# Tuning an antibody Fv against a Sporocytophaga RNA-binding protein

The target was an RNA-binding protein from Sporocytophaga, possibly just one domain of it, and the binder was an antibody Fv. All structures and binding effects described here were predicted from modelled interfaces rather than measured.

Target sequence: MYKKPEKIKTPTSRNSDVASLKDCIDDLINVYKLRGRLSEAEITGNWEKIMGKTISSRTEEIYFKDKKLFIKINSAPLKNELSFSKNKIIEKINEAVKSDVVSEIIFL

Starting design: VH: EVQLQQSGTVLARPGASVKMSCEASGYTFTKFDIHWLKKRPGQGLEWIGTIIPFIGVASYNQRFKGKAKLTAVTSTSTAYMELSSLTNEDSAVYYCTRDLETGENVDAFEYWGQGTTLTVSS VL: DIQMTQTTSSLSASLGDRVTISCRASQDIKNYLTWYQQKPDGTVKLLIYYASNLLSGVPSRFSGSGSGTDYSLTISNLEQEDVANYFCQQGKVLPFTFGGGTKLEIK

Residues are numbered sequentially along each chain, not by an antibody convention.

The starting Fv sat on a largely helical surface. In CDR-H2, heavy-chain Ile52, Phe54, Ile55 and Val57 covered a patch that included target Ile50, Met51, Ile55, Leu82 and Ile89. Heavy-chain Asp33 hydrogen-bonded to target Thr54, while CDR-H3 made backbone hydrogen bonds to target Lys53. Salt bridges joined heavy-chain Lys65 to target Glu81 and heavy-chain Asp107 to target Arg58, which also lay against light-chain Leu94 and Phe96.

Each round made one change to the parent sequence, meaning the best design so far, and was judged against it.

## 1. Light-chain F96W

Phe96, in CDR-L3, rested against target Arg58. Enlarging it to tryptophan decreased predicted affinity, and the parent sequence was kept. The new ring lay against target Thr54 instead, perhaps because it was too broad to sit where the phenyl ring had.

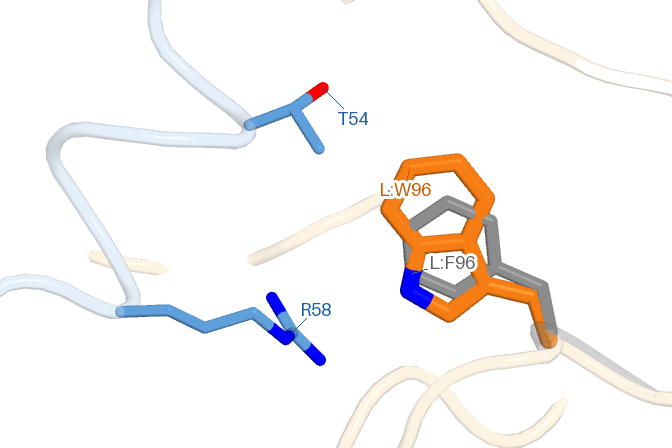
Light-chain F96W with target Thr54 and Arg58, the old binder overlaid on the new pose, with the old side chain gray, the new one orange and target residues blue. Only one of the repeated predictions is pictured each time, with dashes for its possible hydrogen bonds; the text follows the consensus of the predictions, so the two can differ.

## 2. Light-chain F96Y

The same phenylalanine beside target Arg58 was given a hydroxyl. Predicted affinity was essentially unchanged, so Phe96 stayed. Tyr96 hydrogen-bonded to target Thr54, and heavy-chain Asp99 gained contact with target Lys53. Like tryptophan, tyrosine gave up Arg58, but its hydrogen bond may have made up the difference.

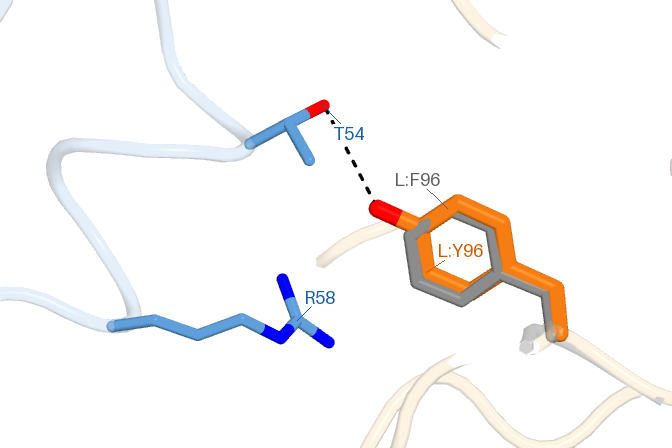
Light-chain F96Y with target Thr54 and Arg58, the old binder overlaid on the new pose.

## 3. Light-chain L94P

Leu94, also in CDR-L3 and touching target Arg58, became proline. Predicted affinity decreased sharply, and the change was dropped. The variant could not be placed reliably on the target. Proline restricts the backbone and has less reach than leucine, either of which could have disturbed the fit.

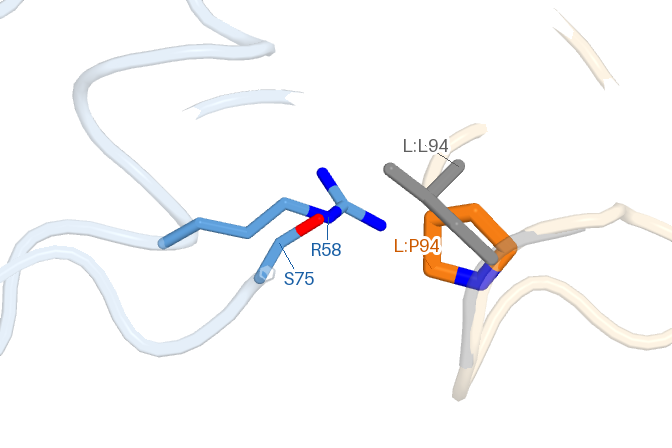
Light-chain L94P with target Arg58 and Ser75, the variant overlaid on the earlier pose.

## 4. Heavy-chain D33H

Asp33, in CDR-H1, hydrogen-bonded to both the side chain and backbone of target Thr54. Histidine here brought a large decrease in predicted affinity and was not kept. No dependable binding pose emerged. A bulkier, mostly neutral ring was probably a poor substitute for a compact carboxylate so near the target's backbone.

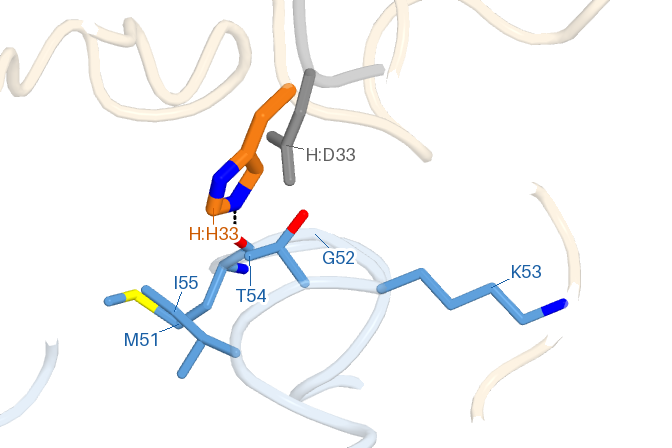
Heavy-chain D33H with target residues Met51 through Ile55.

## 5. Heavy-chain F54L

Phe54, in CDR-H2, lay across target Ile50 and Lys92. With leucine in its place, predicted affinity decreased, so the parent sequence stood. Leu54 still met Ile50 but no longer Lys92. Hydrophobicity alone seemed insufficient: a flat ring can cover both an aliphatic residue and the hydrocarbon stem of a lysine.

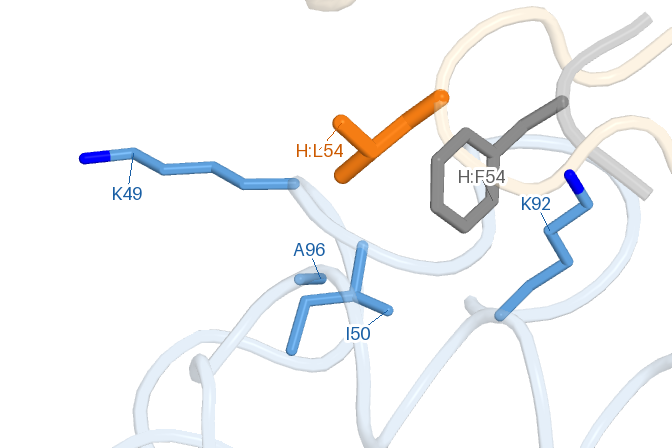
Heavy-chain F54L with target Lys49, Ile50, Lys92 and Ala96.

## 6. Heavy-chain F54E

This round replaced the ring spanning target Ile50 and Lys92 with glutamate. The result was a decrease in predicted affinity, and Phe54 remained. Glu54 only grazed those residues and formed no salt bridge with the lysine. As with leucine, lost packing was the likely cost, and a nearby opposite charge did not repay it.

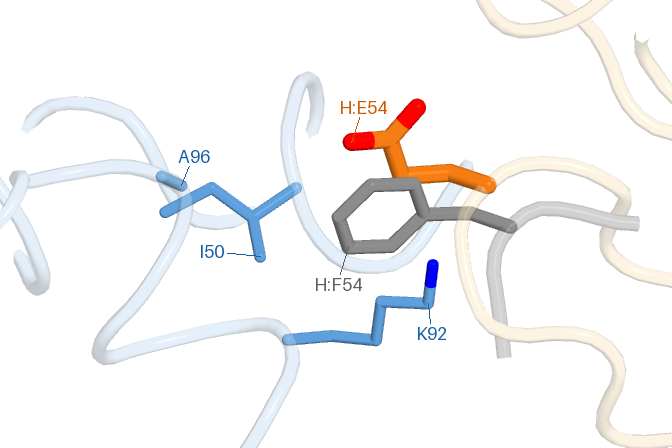
Heavy-chain F54E with target Ile50, Lys92 and Ala96.

## 7. Heavy-chain D107W

Asp107, in CDR-H3, formed a salt bridge with target Arg58. Exchanging it for tryptophan decreased predicted affinity steeply, and the variant was set aside. Its position on the target was uncertain. The change presumably removed the arginine's charge partner while crowding a polar site.

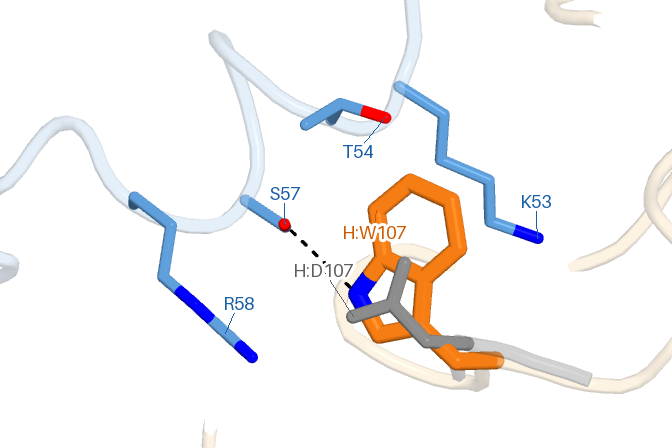
Heavy-chain D107W with target Lys53, Thr54, Ser57 and Arg58.

## 8. Heavy-chain F32G

Phe32, in CDR-H1, had no consistent contact with the target. Reducing it to glycine increased predicted affinity, and this variant became the parent sequence.

Gly32 made no steady contact either, but the interface rearranged. Heavy-chain Asp33 lost its hydrogen bonds to target Thr54, heavy-chain Asp107 gained one to that threonine, and heavy-chain Tyr60 met target Glu81. The benefit was apparently indirect. Removing the ring may have let the loops settle differently, although the contacts did not establish a cause.

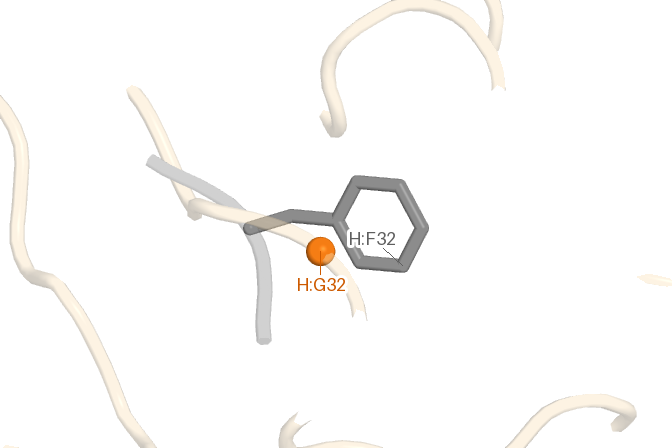
Heavy-chain F32G, with no target residue near enough to be drawn.

## 9. Heavy-chain L100E

Leu100, in CDR-H3, hydrogen-bonded through its backbone to target Lys53. Glutamate left predicted affinity about level and was not adopted. Glu100 kept that bond and added a salt bridge to Lys53, which heavy-chain Asp99 also touched, while heavy-chain Tyr60 lost its packing against target Glu81. The gains and loss may have cancelled. Salt bridges also often yield little, because both charges must shed water.

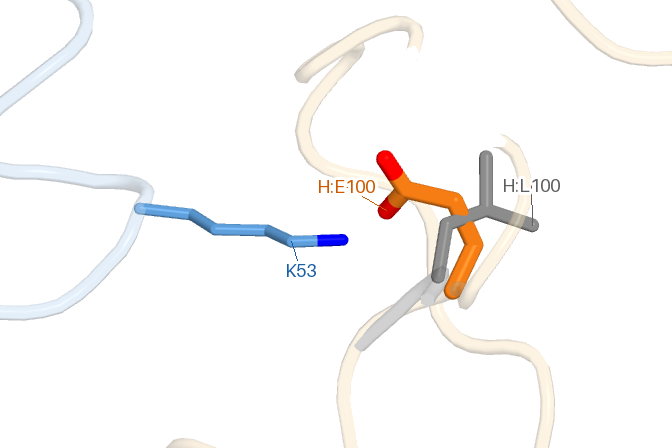
Heavy-chain L100E with target Lys53.

## 10. Heavy-chain D33S

Asp33 now touched target Gly52 and hydrogen-bonded to the backbone of target Lys53. Predicted affinity decreased when it became serine, so aspartate was retained. Ser33 merely brushed Gly52, and heavy-chain Tyr60 lost a backbone hydrogen bond to target Glu81. Being small and polar was seemingly not enough without aspartate's reach or charge.

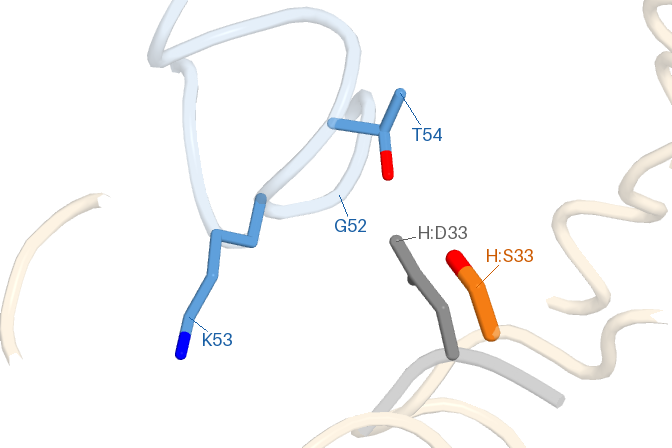
Heavy-chain D33S with target Gly52, Lys53 and Thr54.

## 11. Heavy-chain D107K

Asp107, by now bonded to target Thr54 as well as Arg58, had its charge reversed. A large decrease in predicted affinity followed, and the parent sequence was kept. The variant had no trustworthy pose. Lysine would be expected to repel the arginine, and together with the tryptophan result this suggested a need for a short, acidic side chain.

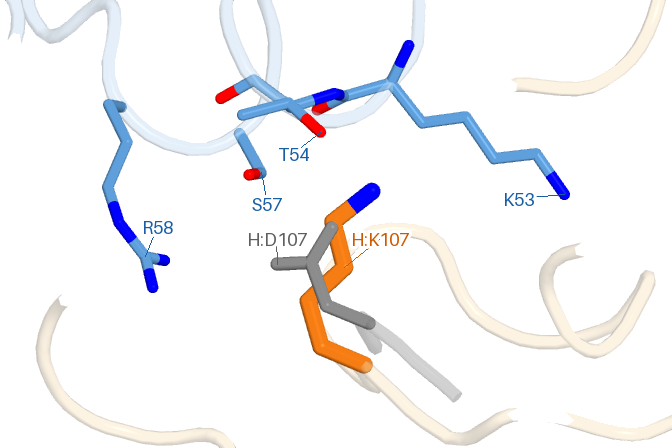
Heavy-chain D107K with target Lys53, Thr54, Ser57 and Arg58.

## 12. Light-chain L94Y

In this parent sequence, Leu94 was nestled among target Thr54, Arg58 and Leu78. Tyrosine decreased predicted affinity greatly and was discarded. As with proline, modelling did not settle on a credible complex. The niche probably suited a medium aliphatic side chain better than a long, rigid aromatic one.

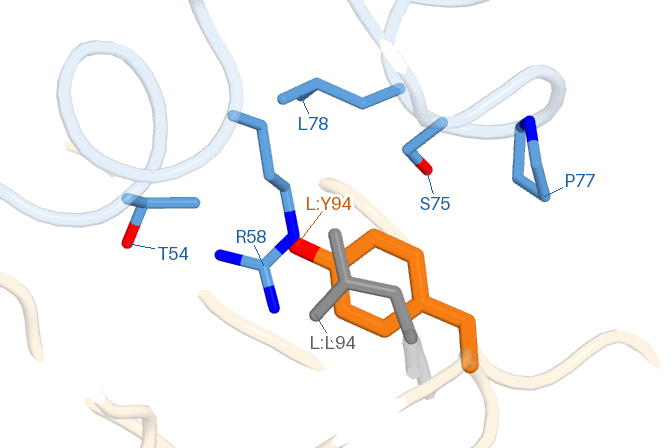
Light-chain L94Y with target Thr54, Arg58, Ser75, Pro77 and Leu78.

## 13. Heavy-chain S59Y

Ser59, in CDR-H2, made only glancing contact with target Leu78 and Glu81. With tyrosine there, predicted affinity increased, and the change joined F32G in the parent sequence.

Tyr59 fitted against target Thr54, Ile55, Leu78 and Glu81 and hydrogen-bonded to Thr54. It appeared to fill space that serine had left open, bridging two helical stretches with a nonpolar ring and a polar tip. Heavy-chain Asn105 and Asp107 gained packing against target Lys53 and Thr54, respectively. In exchange, heavy-chain Asp33 loosened from target Gly52 and Lys53, and heavy-chain Ile52 left target Ile55.

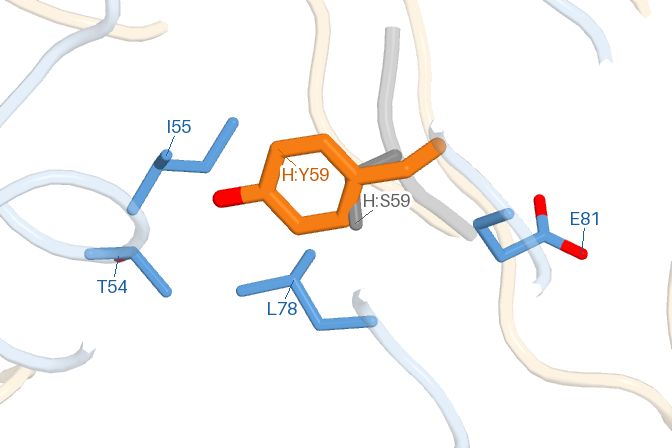
Heavy-chain S59Y with target Thr54, Ile55, Leu78 and Glu81.

## 14. Heavy-chain G103Q

Gly103, in CDR-H3, had no lasting contact with the target. Glutamine made no appreciable difference to predicted affinity and was not carried forward. It found no steady partner either, which probably explained the result. Elsewhere, heavy-chain Val57 traded target Ile89 for Ser85, and heavy-chain Phe54 lost contact with target Lys49.

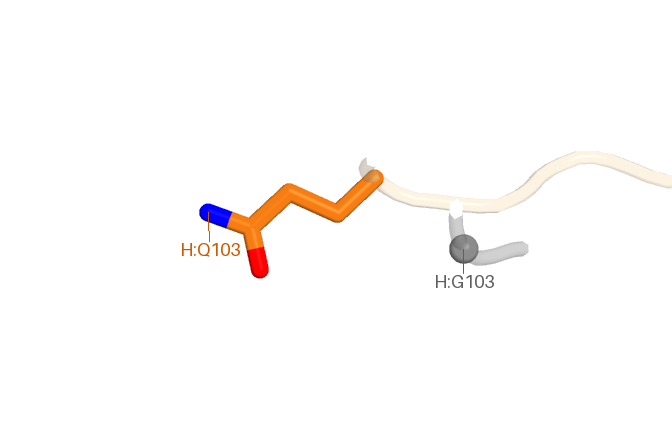
Heavy-chain G103Q, with no target residue within drawing range.

## 15. Heavy-chain I52W

Ile52, in CDR-H2, leaned on target Met51. Replacing it with tryptophan decreased predicted affinity, so isoleucine stayed.

Trp52 touched target Ile50, Met51 and Gly52 and hydrogen-bonded to the Ile50 backbone, and heavy-chain Asp33 regained a bond to target Thr54. However, heavy-chain Phe54, Val57 and Asp107 lost packing against target Lys49, Lys88 and Thr54, respectively. The large ring may have won its own contacts by displacing those of its neighbours.

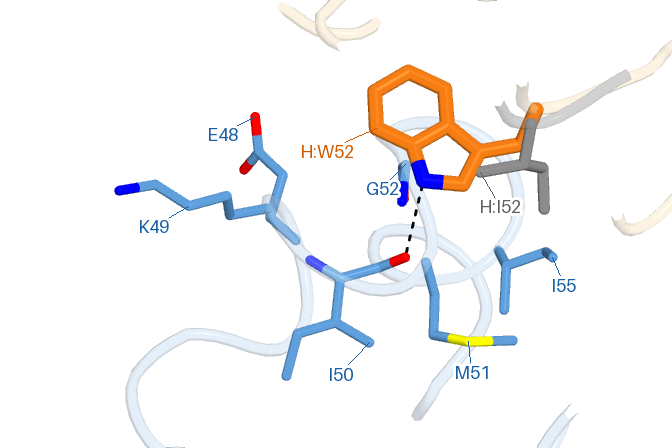
Heavy-chain I52W with target residues Glu48 through Gly52 and Ile55.

## 16. Heavy-chain D33L

At this stage Asp33 only skimmed target Met51, Gly52 and Lys53. On changing it to leucine, predicted affinity decreased heavily, and the variant was rejected.

Leu33 made similarly faint contacts, but the pose shifted. Heavy-chain Phe54 came away from target Lys49 and Ala96, and heavy-chain Asn105 from target Lys53. Histidine, serine and leucine all lacked the carboxylate, which suggested that it helped position the binder near this lysine-rich stretch even with little direct contact.

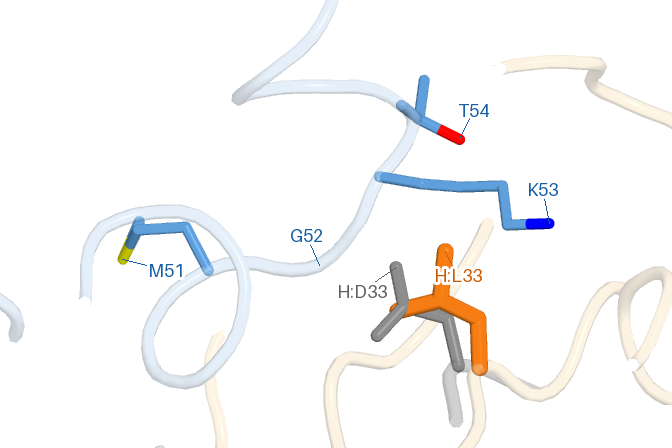
Heavy-chain D33L with target Met51, Gly52, Lys53 and Thr54.

## 17. Light-chain L94I

Leu94, now resting on target Leu78, was swapped for its isomer isoleucine. Predicted affinity held roughly steady, and the parent sequence was retained. Ile94 kept the Leu78 contact and also reached target Pro77. Unlike proline or tyrosine, it preserved leucine's size and aliphatic character, which probably accounted for its being tolerated.

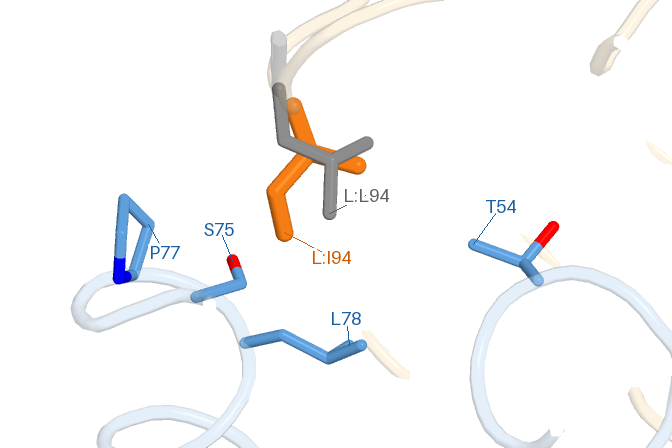
Light-chain L94I with target Thr54, Ser75, Pro77 and Leu78.

## The final design and what the target favors

The best design came from round 13 and carried heavy-chain F32G and S59Y. Its predicted affinity was far higher than the starting design's, and its interface was modelled with confidence.

Final design: VH: EVQLQQSGTVLARPGASVKMSCEASGYTFTKGDIHWLKKRPGQGLEWIGTIIPFIGVAYYNQRFKGKAKLTAVTSTSTAYMELSSLTNEDSAVYYCTRDLETGENVDAFEYWGQGTTLTVSS VL: DIQMTQTTSSLSASLGDRVTISCRASQDIKNYLTWYQQKPDGTVKLLIYYASNLLSGVPSRFSGSGSGTDYSLTISNLEQEDVANYFCQQGKVLPFTFGGGTKLEIK

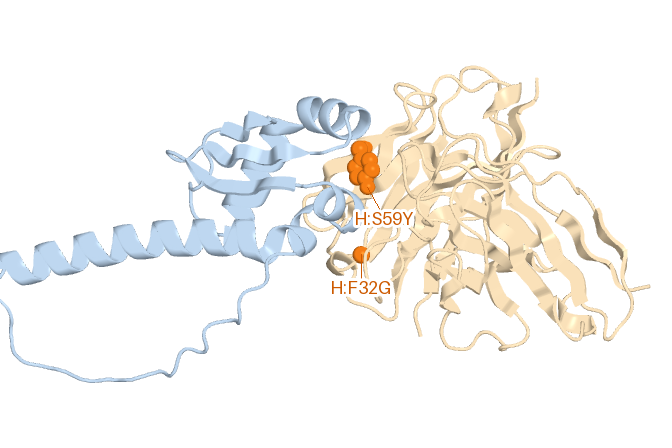
The whole final complex, with the target pale blue, the binder pale orange and the side chains that differ from the start shown as orange spheres.

The predictions favored nonpolar coverage by CDR-H2. Heavy-chain position 54 preferred an aromatic ring over target Lys49, Ile50 and Ala96, and position 59 benefited from a tyrosine between target Thr54 and Leu78. Heavy-chain position 52 did better with isoleucine than tryptophan against target Met51. Heavy-chain Ile55 and Val57 extended this surface, and Lys65 paired with target Glu81, but none of these was varied.

Around target Lys53, Thr54 and Arg58, the predictions favored aspartate at heavy-chain positions 33 and 107, with glycine preferred to phenylalanine at the neighbouring heavy-chain position 32. Light-chain position 94 suited leucine or isoleucine beside target Leu78, and light-chain position 96 accepted phenylalanine or tyrosine.

They argued against removing either aspartate, shrinking heavy-chain Phe54, placing proline or tyrosine at light-chain 94, or putting tryptophan at heavy-chain 52 or light-chain 96. Added bulk was favored where a small residue appeared to leave room, but not where the existing side chain already fitted.